Side-chain substitutions in a nanobody directed at an HTH cro/C1-type domain-containing protein

The nanobody covers a patch of the target, an HTH cro/C1-type domain-containing protein, where the N-terminal helix lies beside a loop from later in the chain. The patch combines exposed hydrophobic side chains with acidic and basic ones. All structures and outcomes here come from structure prediction, and real binding may differ.

Target sequence: MNEAIKTAIDFVGSQARLGKACGVSQAAVGKWLNGKAKPSPEKVPLIVKATKGLVKNYELRPDLPNLFRKPRSAA

Starting nanobody: QVKLEESGGGSVQAGGSLRLSCAASGHLSSNRLMGWFRQVPGKEREGVARIHSPTDIAWYADSVRDRFTISQDNAKNTVYLQMNSLKLEDTAIYYCTLKHLSRSSGGDSPPVWGQGTQVTVSS

Predicted structure:
């Protein structure tokens, strides 16, 4: 289970609602949740926007740190 | 365990306003969503609004956007739903909910539900 996707689903209310915000089907969101697929890099900003920044890009694709850099903790 | 105490429901004429409150007590994570679902008898519950405790980031259903405002007082662990310009279709039982969020691999706790409060909008 992808915890960042689960948080996004909980925030917007359903897989269908997240799908609508990202221009994908409910089934595609289900695959993200189950770990059967990862959101493509172009969809990551849409998920961040749909959650109004609650979910961070580096949480959605931690395997792509060069594209979605995790900020260092504030000093 | 978490306990939710709801208040503020009642009857109002269309176009009127009501304010719902929900106070949480017990073992609370700072990282949580609180808000409301509503249910018309015989229909599925629908989400109304949710707010994220540490960030104040809020979500609204399209049907209530611009009419309802969710807010919170974190010192009291309380959320408020200000409902303005009420319509007949807003008549429902409103349930406060709380869900602890996890960002690590591991368990997911089920949402906590309040007892529900009736909101009735008449013409």
């Amino acid at each position: 289970m992808n915890e960042a996707i689960k948080t996004a689903i909980d925030f917007v209310g359903s897989q269908a609602r997240l799908g609508k915000a990202c221009g994908v089907s409910q089934a595609a969101v289900g695959k993200w949740l189950n770990g059967k697929a990862k959101p493509s890099p172009e969809k990551v900003p849409l998920i961040v926007k749909a959650t109004k920044g609650l979910v961070k890009n580096y949480e959605l694709r931690p395997d792509l740190p060069n594209l979605f850099r995790k900020p260092r903790s504030a000093a | 365990q978490v306990k939710l105490e709801e208040s503020g429901g009642g009857s109002v004429q269309a176009g009127g306003s009501l304010r719902l409150s929900c106070a949480a007590s017990g073992h609370l994570s700072s990282n949580r969503l609180m808000g409301w679902f509503r249910q018309v008898p015989g229909k599925e519950r629908e989400g109304v609004a949710r707010i994220h405790s540490p960030t104040d980031i809020a979500w609204y259903a399209d049907s209530v956007r611009d009419r309802f405002t969710i807010s919170q007082d974190n010192a009291k662990n309380t959320v408020y739903l200000q409902m303005n310009s009420l319509k007949l279709e807003d008549t429902a039982i409103y349930y406060c909910t709380l869900k602890h969020l996890s960002r690590s691999s591991g368990g997911d706790s089920p949402p906590v539900w309040g007892q529900g409060t009736q909101v009735t909008v008449s013409s």

Numbering is sequential along each chain and follows no antibody scheme. Initially, the binder's Leu33 in CDR1 rests against target Asp10 and Phe11. CDR2 residues Arg50, His52, Ile57, Ala58 and Trp59 together cover target Asp10 to Val12, Lys52 and Leu54. In CDR3, Lys99 and Asp108 face target Lys6 and Asp10. Each trial makes one substitution in the template, the best design up to that point, and is compared with it.

The first trial, L33F in CDR1, is predicted to improve binding greatly. The phenylalanine keeps leucine's contacts with target Asp10 and Phe11 and also reaches Leu54, while the binder's Arg50 comes to rest against Phe11. The larger, flat ring probably covers more of the hydrophobic surface shared by the target's helix and loop. L33F enters the template.

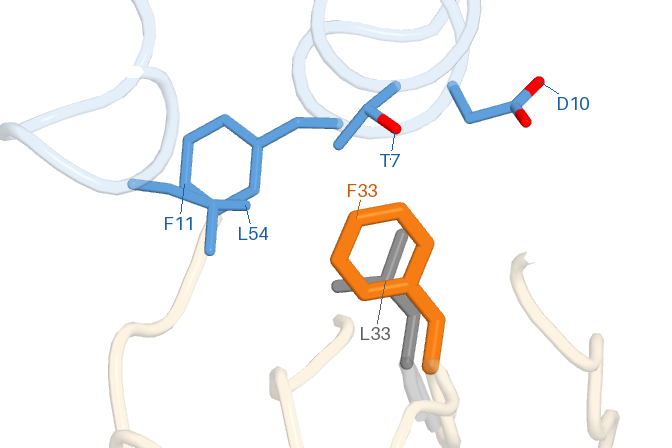
L33F near target Thr7, Asp10, Phe11 and Leu54, with the old side chain in gray, the new one in orange and target residues in blue. Only one of the repeated predictions is pictured each time, with dashes for its possible hydrogen bonds; the text follows the consensus of the predictions, so the two can differ.

At the same position, F33V is predicted to impair binding severely. Phenylalanine spans target Asp10, Phe11 and Leu54, whereas with valine the model cannot place the nanobody reliably. Valine is hydrophobic but shorter even than the original leucine, so it probably leaves this surface uncovered. Phe33 stays.

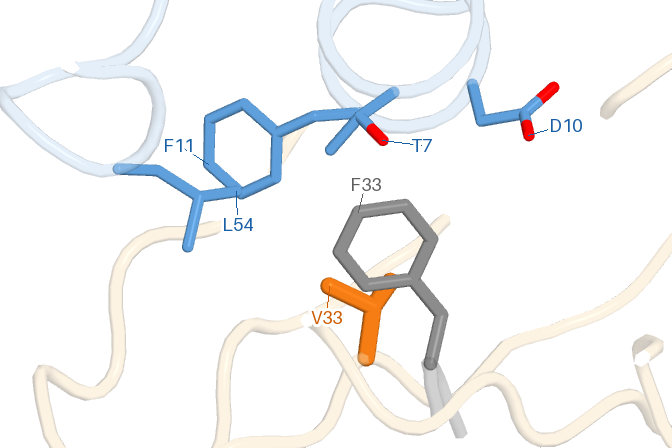
F33V beside target Thr7, Asp10, Phe11 and Leu54.

For I57L in CDR2, the prediction is a large impairment of binding. Isoleucine contacts target Phe11, Lys52 and Leu54, and leucine keeps the loop residues but loses Phe11. Because these side chains are isomers, the result points to shape: branching next to the backbone may be what brings isoleucine against the target's ring. The template retains Ile57.

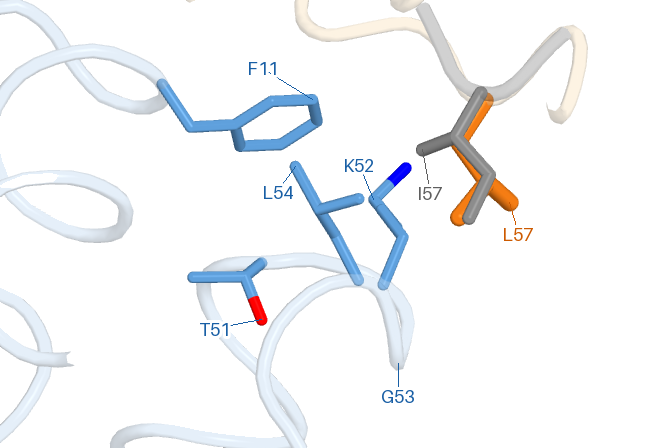
I57L with target Phe11 and Thr51 to Leu54.

S102Y, in CDR3, is predicted to improve binding. Serine makes no consistent contact with the target, while tyrosine lies against Met1 and Glu3 at its N-terminus. A broad ring with a polar tip plausibly suits this partly greasy, partly charged surface and extends the interface. S102Y is carried forward.

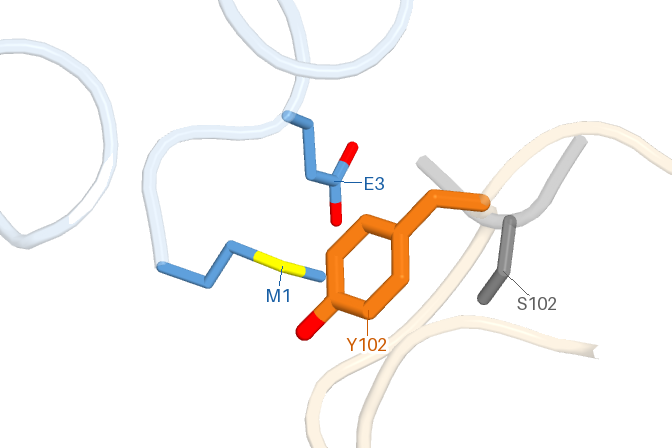
S102Y next to target Met1 and Glu3.

Nearby in CDR3, S104I is predicted to impair binding. Serine grazes target Glu3, and isoleucine has no lasting contact at all. The substitution removes a hydroxyl near an acidic residue and adds hydrophobic bulk that finds no partner, which may account for the result. Ser104 is kept.

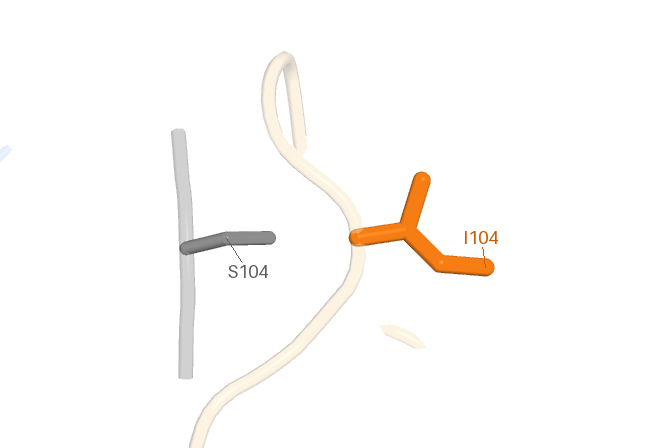
S104I, with the old binder overlaid on the new pose and no target residue near enough to draw.

The conservative CDR2 substitution R50K is predicted to impair binding. Arginine lies against target Phe11 and hydrogen-bonds to its backbone. Lysine does the same and also bonds to the backbone of Asp10, so the contacts do not explain the outcome. Arginine's flat guanidinium group may simply fit here better than an amine. Arg50 remains.

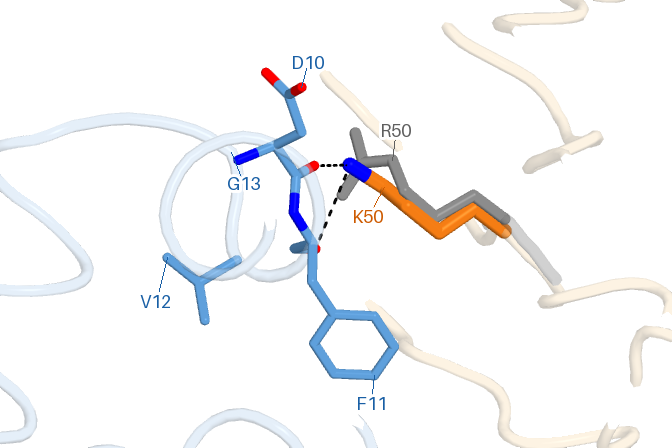
R50K alongside target Asp10, Phe11, Val12 and Gly13.

With R103D in CDR3, binding is predicted to improve. Both arginine and aspartate only brush target Glu3, and an acid would not ordinarily be favored there. The differences appear around it. The binder's Lys99 exchanges simple contact with target Asp10 for a salt bridge, Tyr102 reaches target Lys6, and the backbone of Ser104 hydrogen-bonds to target Glu3. The binder's Asp108 lies less closely against Lys6 but has a salt bridge to it. The benefit therefore seems indirect, perhaps arising from how CDR3 settles on the helix. R103D joins the template.

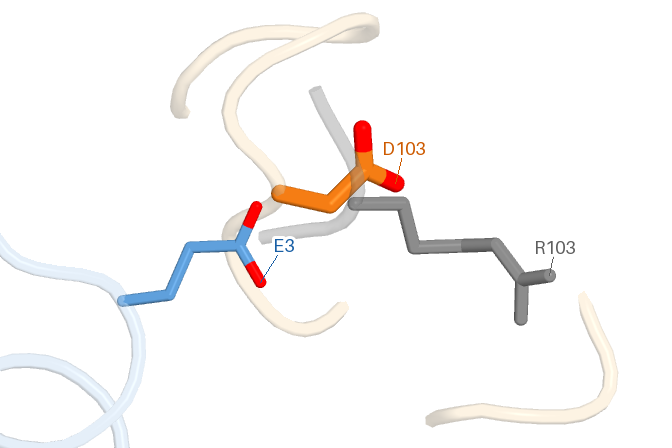
R103D close to target Glu3.

Back in CDR2, I57Y is predicted to impair binding sharply. In the current template, isoleucine sits against target Phe11 and Leu54, and tyrosine yields no dependable model of the complex. Together with the leucine result, this suggests a site that is selective for isoleucine's compact, branched shape. Ile57 stays in place.

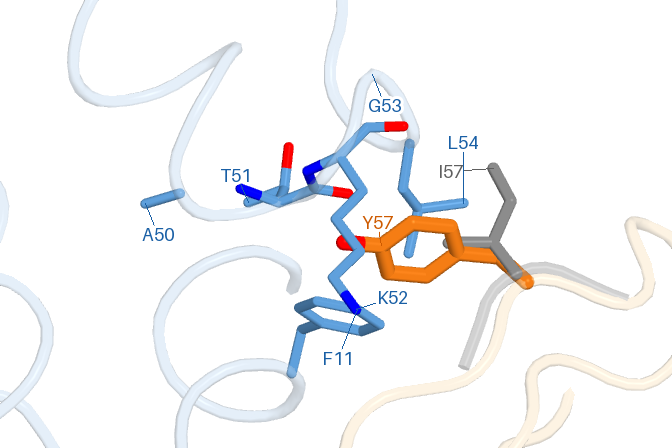
I57Y, with the variant overlaid on the earlier design's pose, near target Phe11 and Ala50 to Leu54.

A large predicted impairment of binding follows from H52V, also in CDR2. Histidine rests on target Leu54, but with valine the nanobody's position becomes uncertain. Although valine is more hydrophobic, it may lack the reach or flat face that the imidazole offers the leucine. His52 is retained.

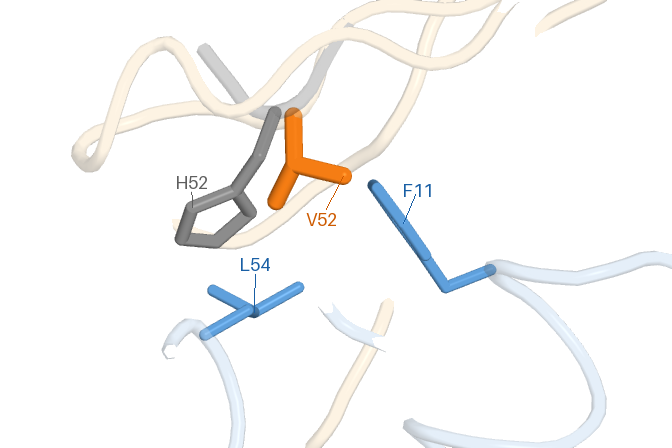
H52V, with the variant overlaid on the earlier design's pose, beside target Phe11 and Leu54.

F33W in CDR1 is predicted to impair binding substantially. Phenylalanine's contacts with target Asp10, Phe11 and Leu54 give way to a complex that cannot be modelled with confidence. The series at this position suggests an optimum in size: valine is too small, leucine workable, phenylalanine well matched and tryptophan too large. The template keeps Phe33.

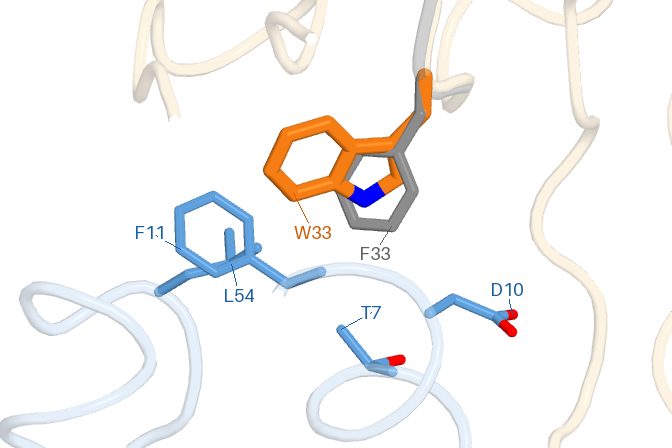
F33W, with the variant overlaid on the earlier design's pose, among target Thr7, Asp10, Phe11 and Leu54.

The CDR2 substitution A58W is predicted to impair binding heavily. Alanine hydrogen-bonds through its backbone to target Lys52, and no reliable arrangement emerges with tryptophan. The same backbone atoms remain available, so the bulky indole may hinder their approach or disturb the local shape of CDR2. Ala58 is kept.

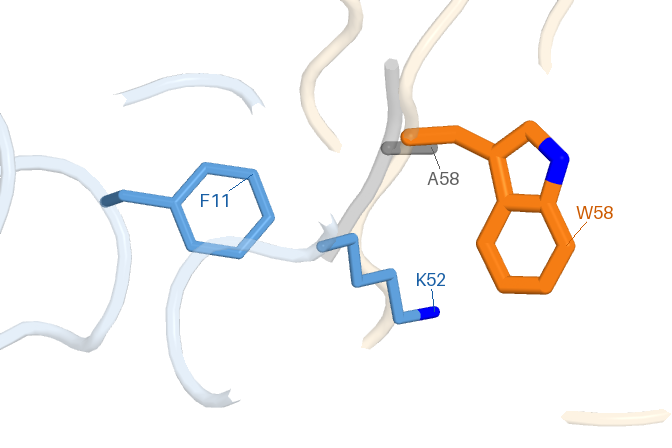
A58W near target Phe11 and Lys52.

D108S, in CDR3, is predicted to impair binding markedly. Aspartate forms a salt bridge with target Lys6, which the neutral serine only skims. The binder's Tyr102 also loses target Met1 and Lys6, and Ser104 loses its backbone bond to Glu3, although Lys99 lies more closely against target Asp10. The salt bridge appears to help hold the rest of CDR3 in position. Asp108 remains.

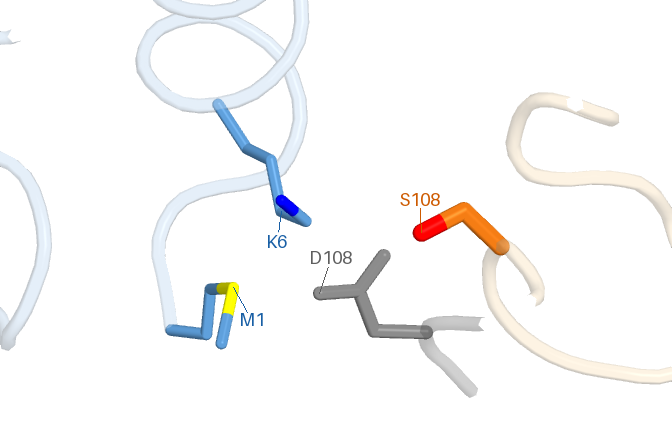
D108S with target Met1 and Lys6.

D108E preserves the charge and is predicted to impair binding considerably. Glutamate lies along target Lys6 without forming the salt bridge, and its carboxylate comes near the similarly charged Asp10. The binder's Lys99 again presses against Asp10, but Ser104 loses its backbone bond to target Glu3, and binder Arg65 approaches target Lys52, another pairing of the same sign. The site thus seems to need both the charge and the short reach of aspartate, which is retained.

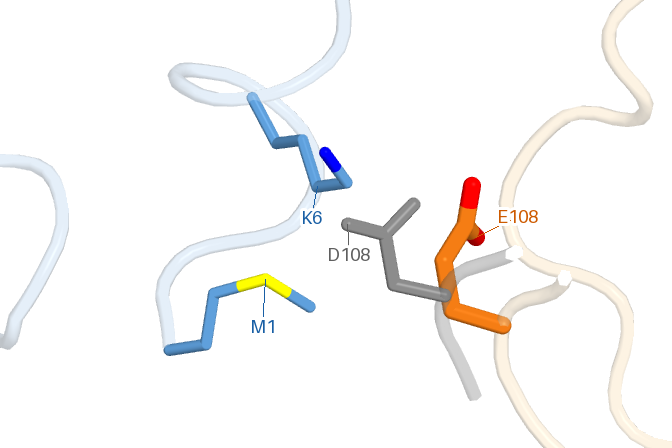
D108E with target Met1 and Lys6.

For L101F in CDR3, binding is predicted to be greatly impaired. Leucine makes only marginal contact with target Thr7, yet phenylalanine leaves the complex without a well-defined pose. So faint a contact does not explain the effect, though the ring could crowd the interface or reshape the loop. Leu101 stays.

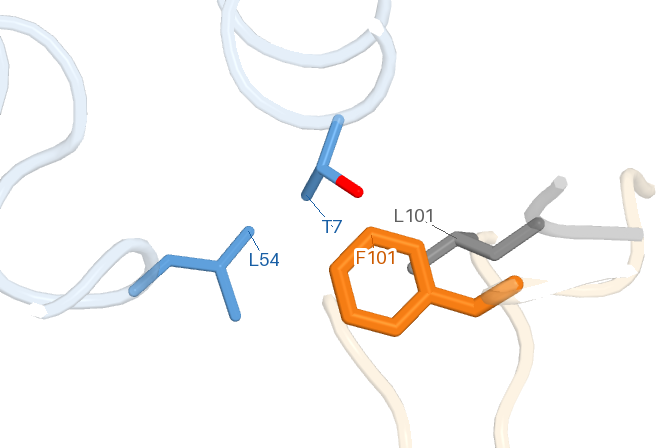
L101F near target Thr7 and Leu54.

R50Y in CDR2 is predicted to impair binding severely. Arginine both touches target Phe11 and bonds to its backbone, whereas the tyrosine variant cannot be placed convincingly. Since lysine is also unfavorable, neither a ring nor a positive charge alone seems to reproduce arginine's combination of reach, flatness and hydrogen-bond donors. The template retains Arg50.

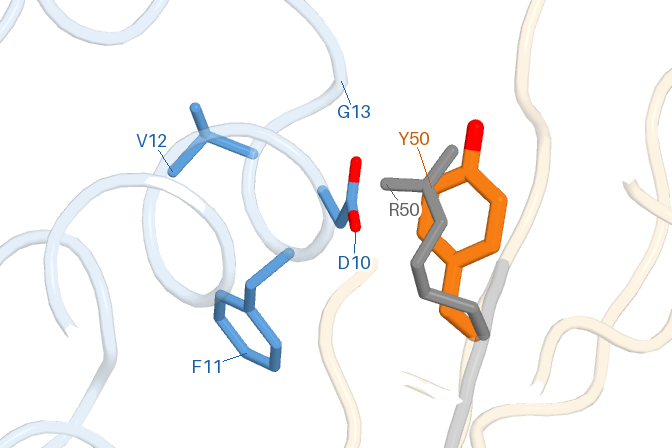
R50Y, with the variant overlaid on the earlier design's pose, alongside target Asp10 to Gly13.

In CDR3, D103W brings a large predicted impairment of binding. Aspartate's light touch on target Glu3 disappears, and tryptophan finds no stable partner. The binder's Lys99 reverts from a salt bridge to simple contact with target Asp10, and Tyr102 loses target Met1 and Lys6. Binder Asp108 lies closer against Lys6, while binder Arg65 nears the positive charge of target Lys52. As with R103D, this position seems to act through its neighbors, which fare better with a small acid than with either large side chain. Asp103 is kept.

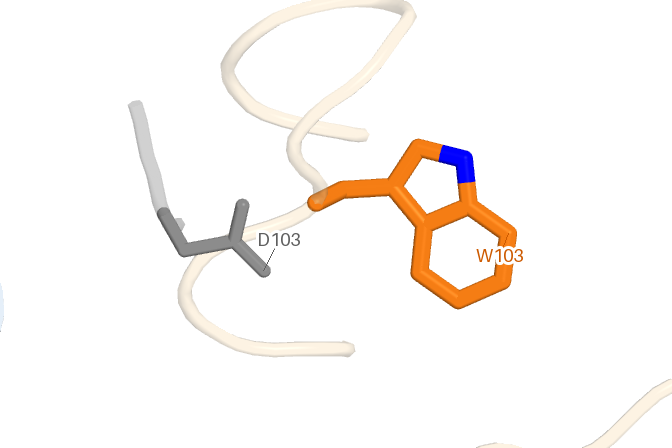
D103W, with the old binder overlaid on the new pose and no target residue near enough to draw.

W59Y exchanges one CDR2 aromatic for another and is predicted to impair binding strongly. Tryptophan covers target Phe11 and Val12, and with tyrosine the model finds no trustworthy binding mode. The smaller, more polar ring probably cannot cover this hydrophobic end of the helix as the indole does. Trp59 remains.

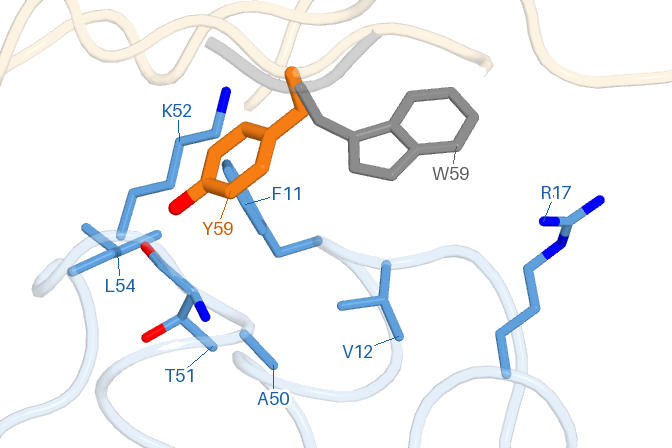
W59Y, with the variant overlaid on the earlier design's pose, near target Phe11, Val12, Arg17, Lys52 and Leu54.

Binding is predicted to be sharply impaired by K99F in CDR3. Lysine forms a salt bridge with target Asp10 while lying near the positive charge of target Lys6. Phenylalanine removes both the attraction and the potential repulsion, and the nanobody no longer has a reliable placement. The ion pair likely outweighs the repulsion, and a nonpolar ring is a poor partner for a carboxylate. Lys99 stays.

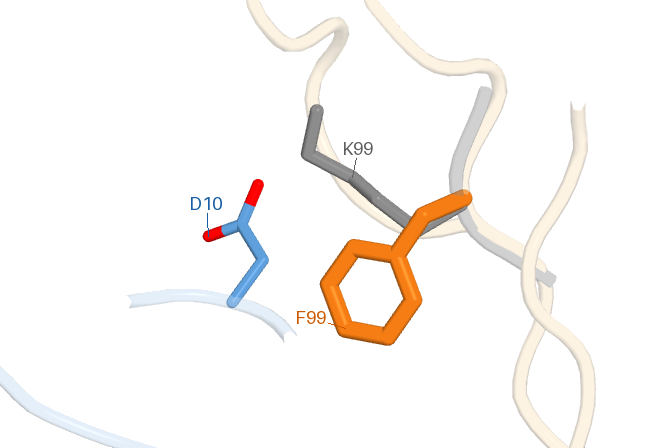
K99F, with the variant overlaid on the earlier design's pose, beside target Asp10.

Y102N, in CDR3, is predicted to impair binding substantially. Tyrosine spreads across target Met1, Glu3 and Lys6, while asparagine just grazes Glu3. The binder's Lys99 trades its salt bridge with target Asp10 for plain contact, and Ser104 loses its backbone bond to Glu3. Like the original serine, asparagine is probably too small to cover this surface and steady the loop. Tyr102 is retained.

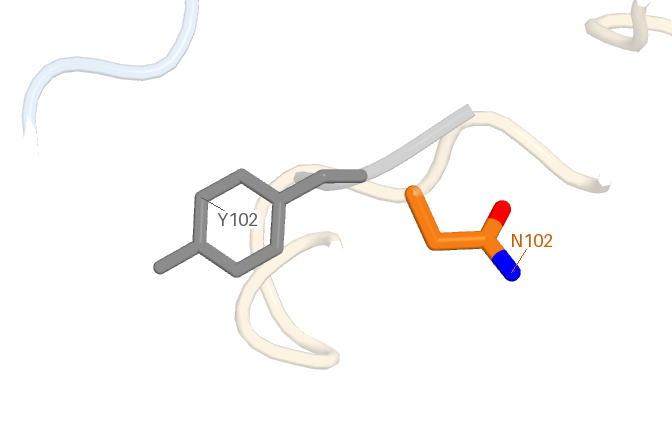
Y102N, with the old binder overlaid on the new pose and no target residue near enough to draw.

The best design overall combines L33F, S102Y and R103D. Its interface is modelled with confidence, and it is predicted to bind far better than the starting nanobody.

Final nanobody: QVKLEESGGGSVQAGGSLRLSCAASGHLSSNRFMGWFRQVPGKEREGVARIHSPTDIAWYADSVRDRFTISQDNAKNTVYLQMNSLKLEDTAIYYCTLKHLYDSSGGDSPPVWGQGTQVTVSS

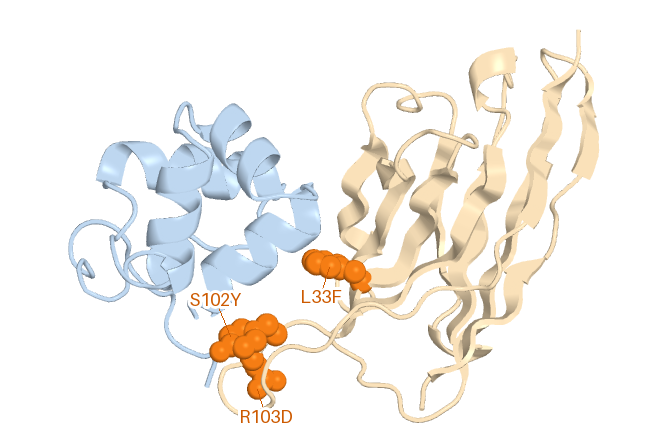
The whole final complex, with the target in pale blue, the binder in pale orange and the side chains that differ from the start as orange spheres.

On this target, the predictions favor closely fitted coverage of the hydrophobic patch formed by Phe11, Val12 and Leu54. The binder supplies it with a mid-sized aromatic at Phe33, a flat ring at His52, a β-branched side chain at Ile57 and a broad indole at Trp59. Hydrogen bonds border the patch, from binder Arg50 to the backbone of target Phe11 and from the backbone of the small binder residue Ala58 to target Lys52.

Along the helix, the predictions favor complementary charges, with binder Lys99 opposite target Asp10 and the short acid Asp108 opposite target Lys6. At the target's N-terminus they favor the ring of binder Tyr102 across Met1, Glu3 and Lys6, supported by a small acid at binder position 103 and by Ser104, which hydrogen-bonds to target Glu3. They disfavor smaller side chains at the binder's aromatic positions, removal of the paired charges, and added hydrophobic bulk at binder positions 58, 101, 103 and 104. Even close replacements such as I57L, R50K and D108E are predicted to weaken binding, so shape and length appear to matter here as much as chemical class.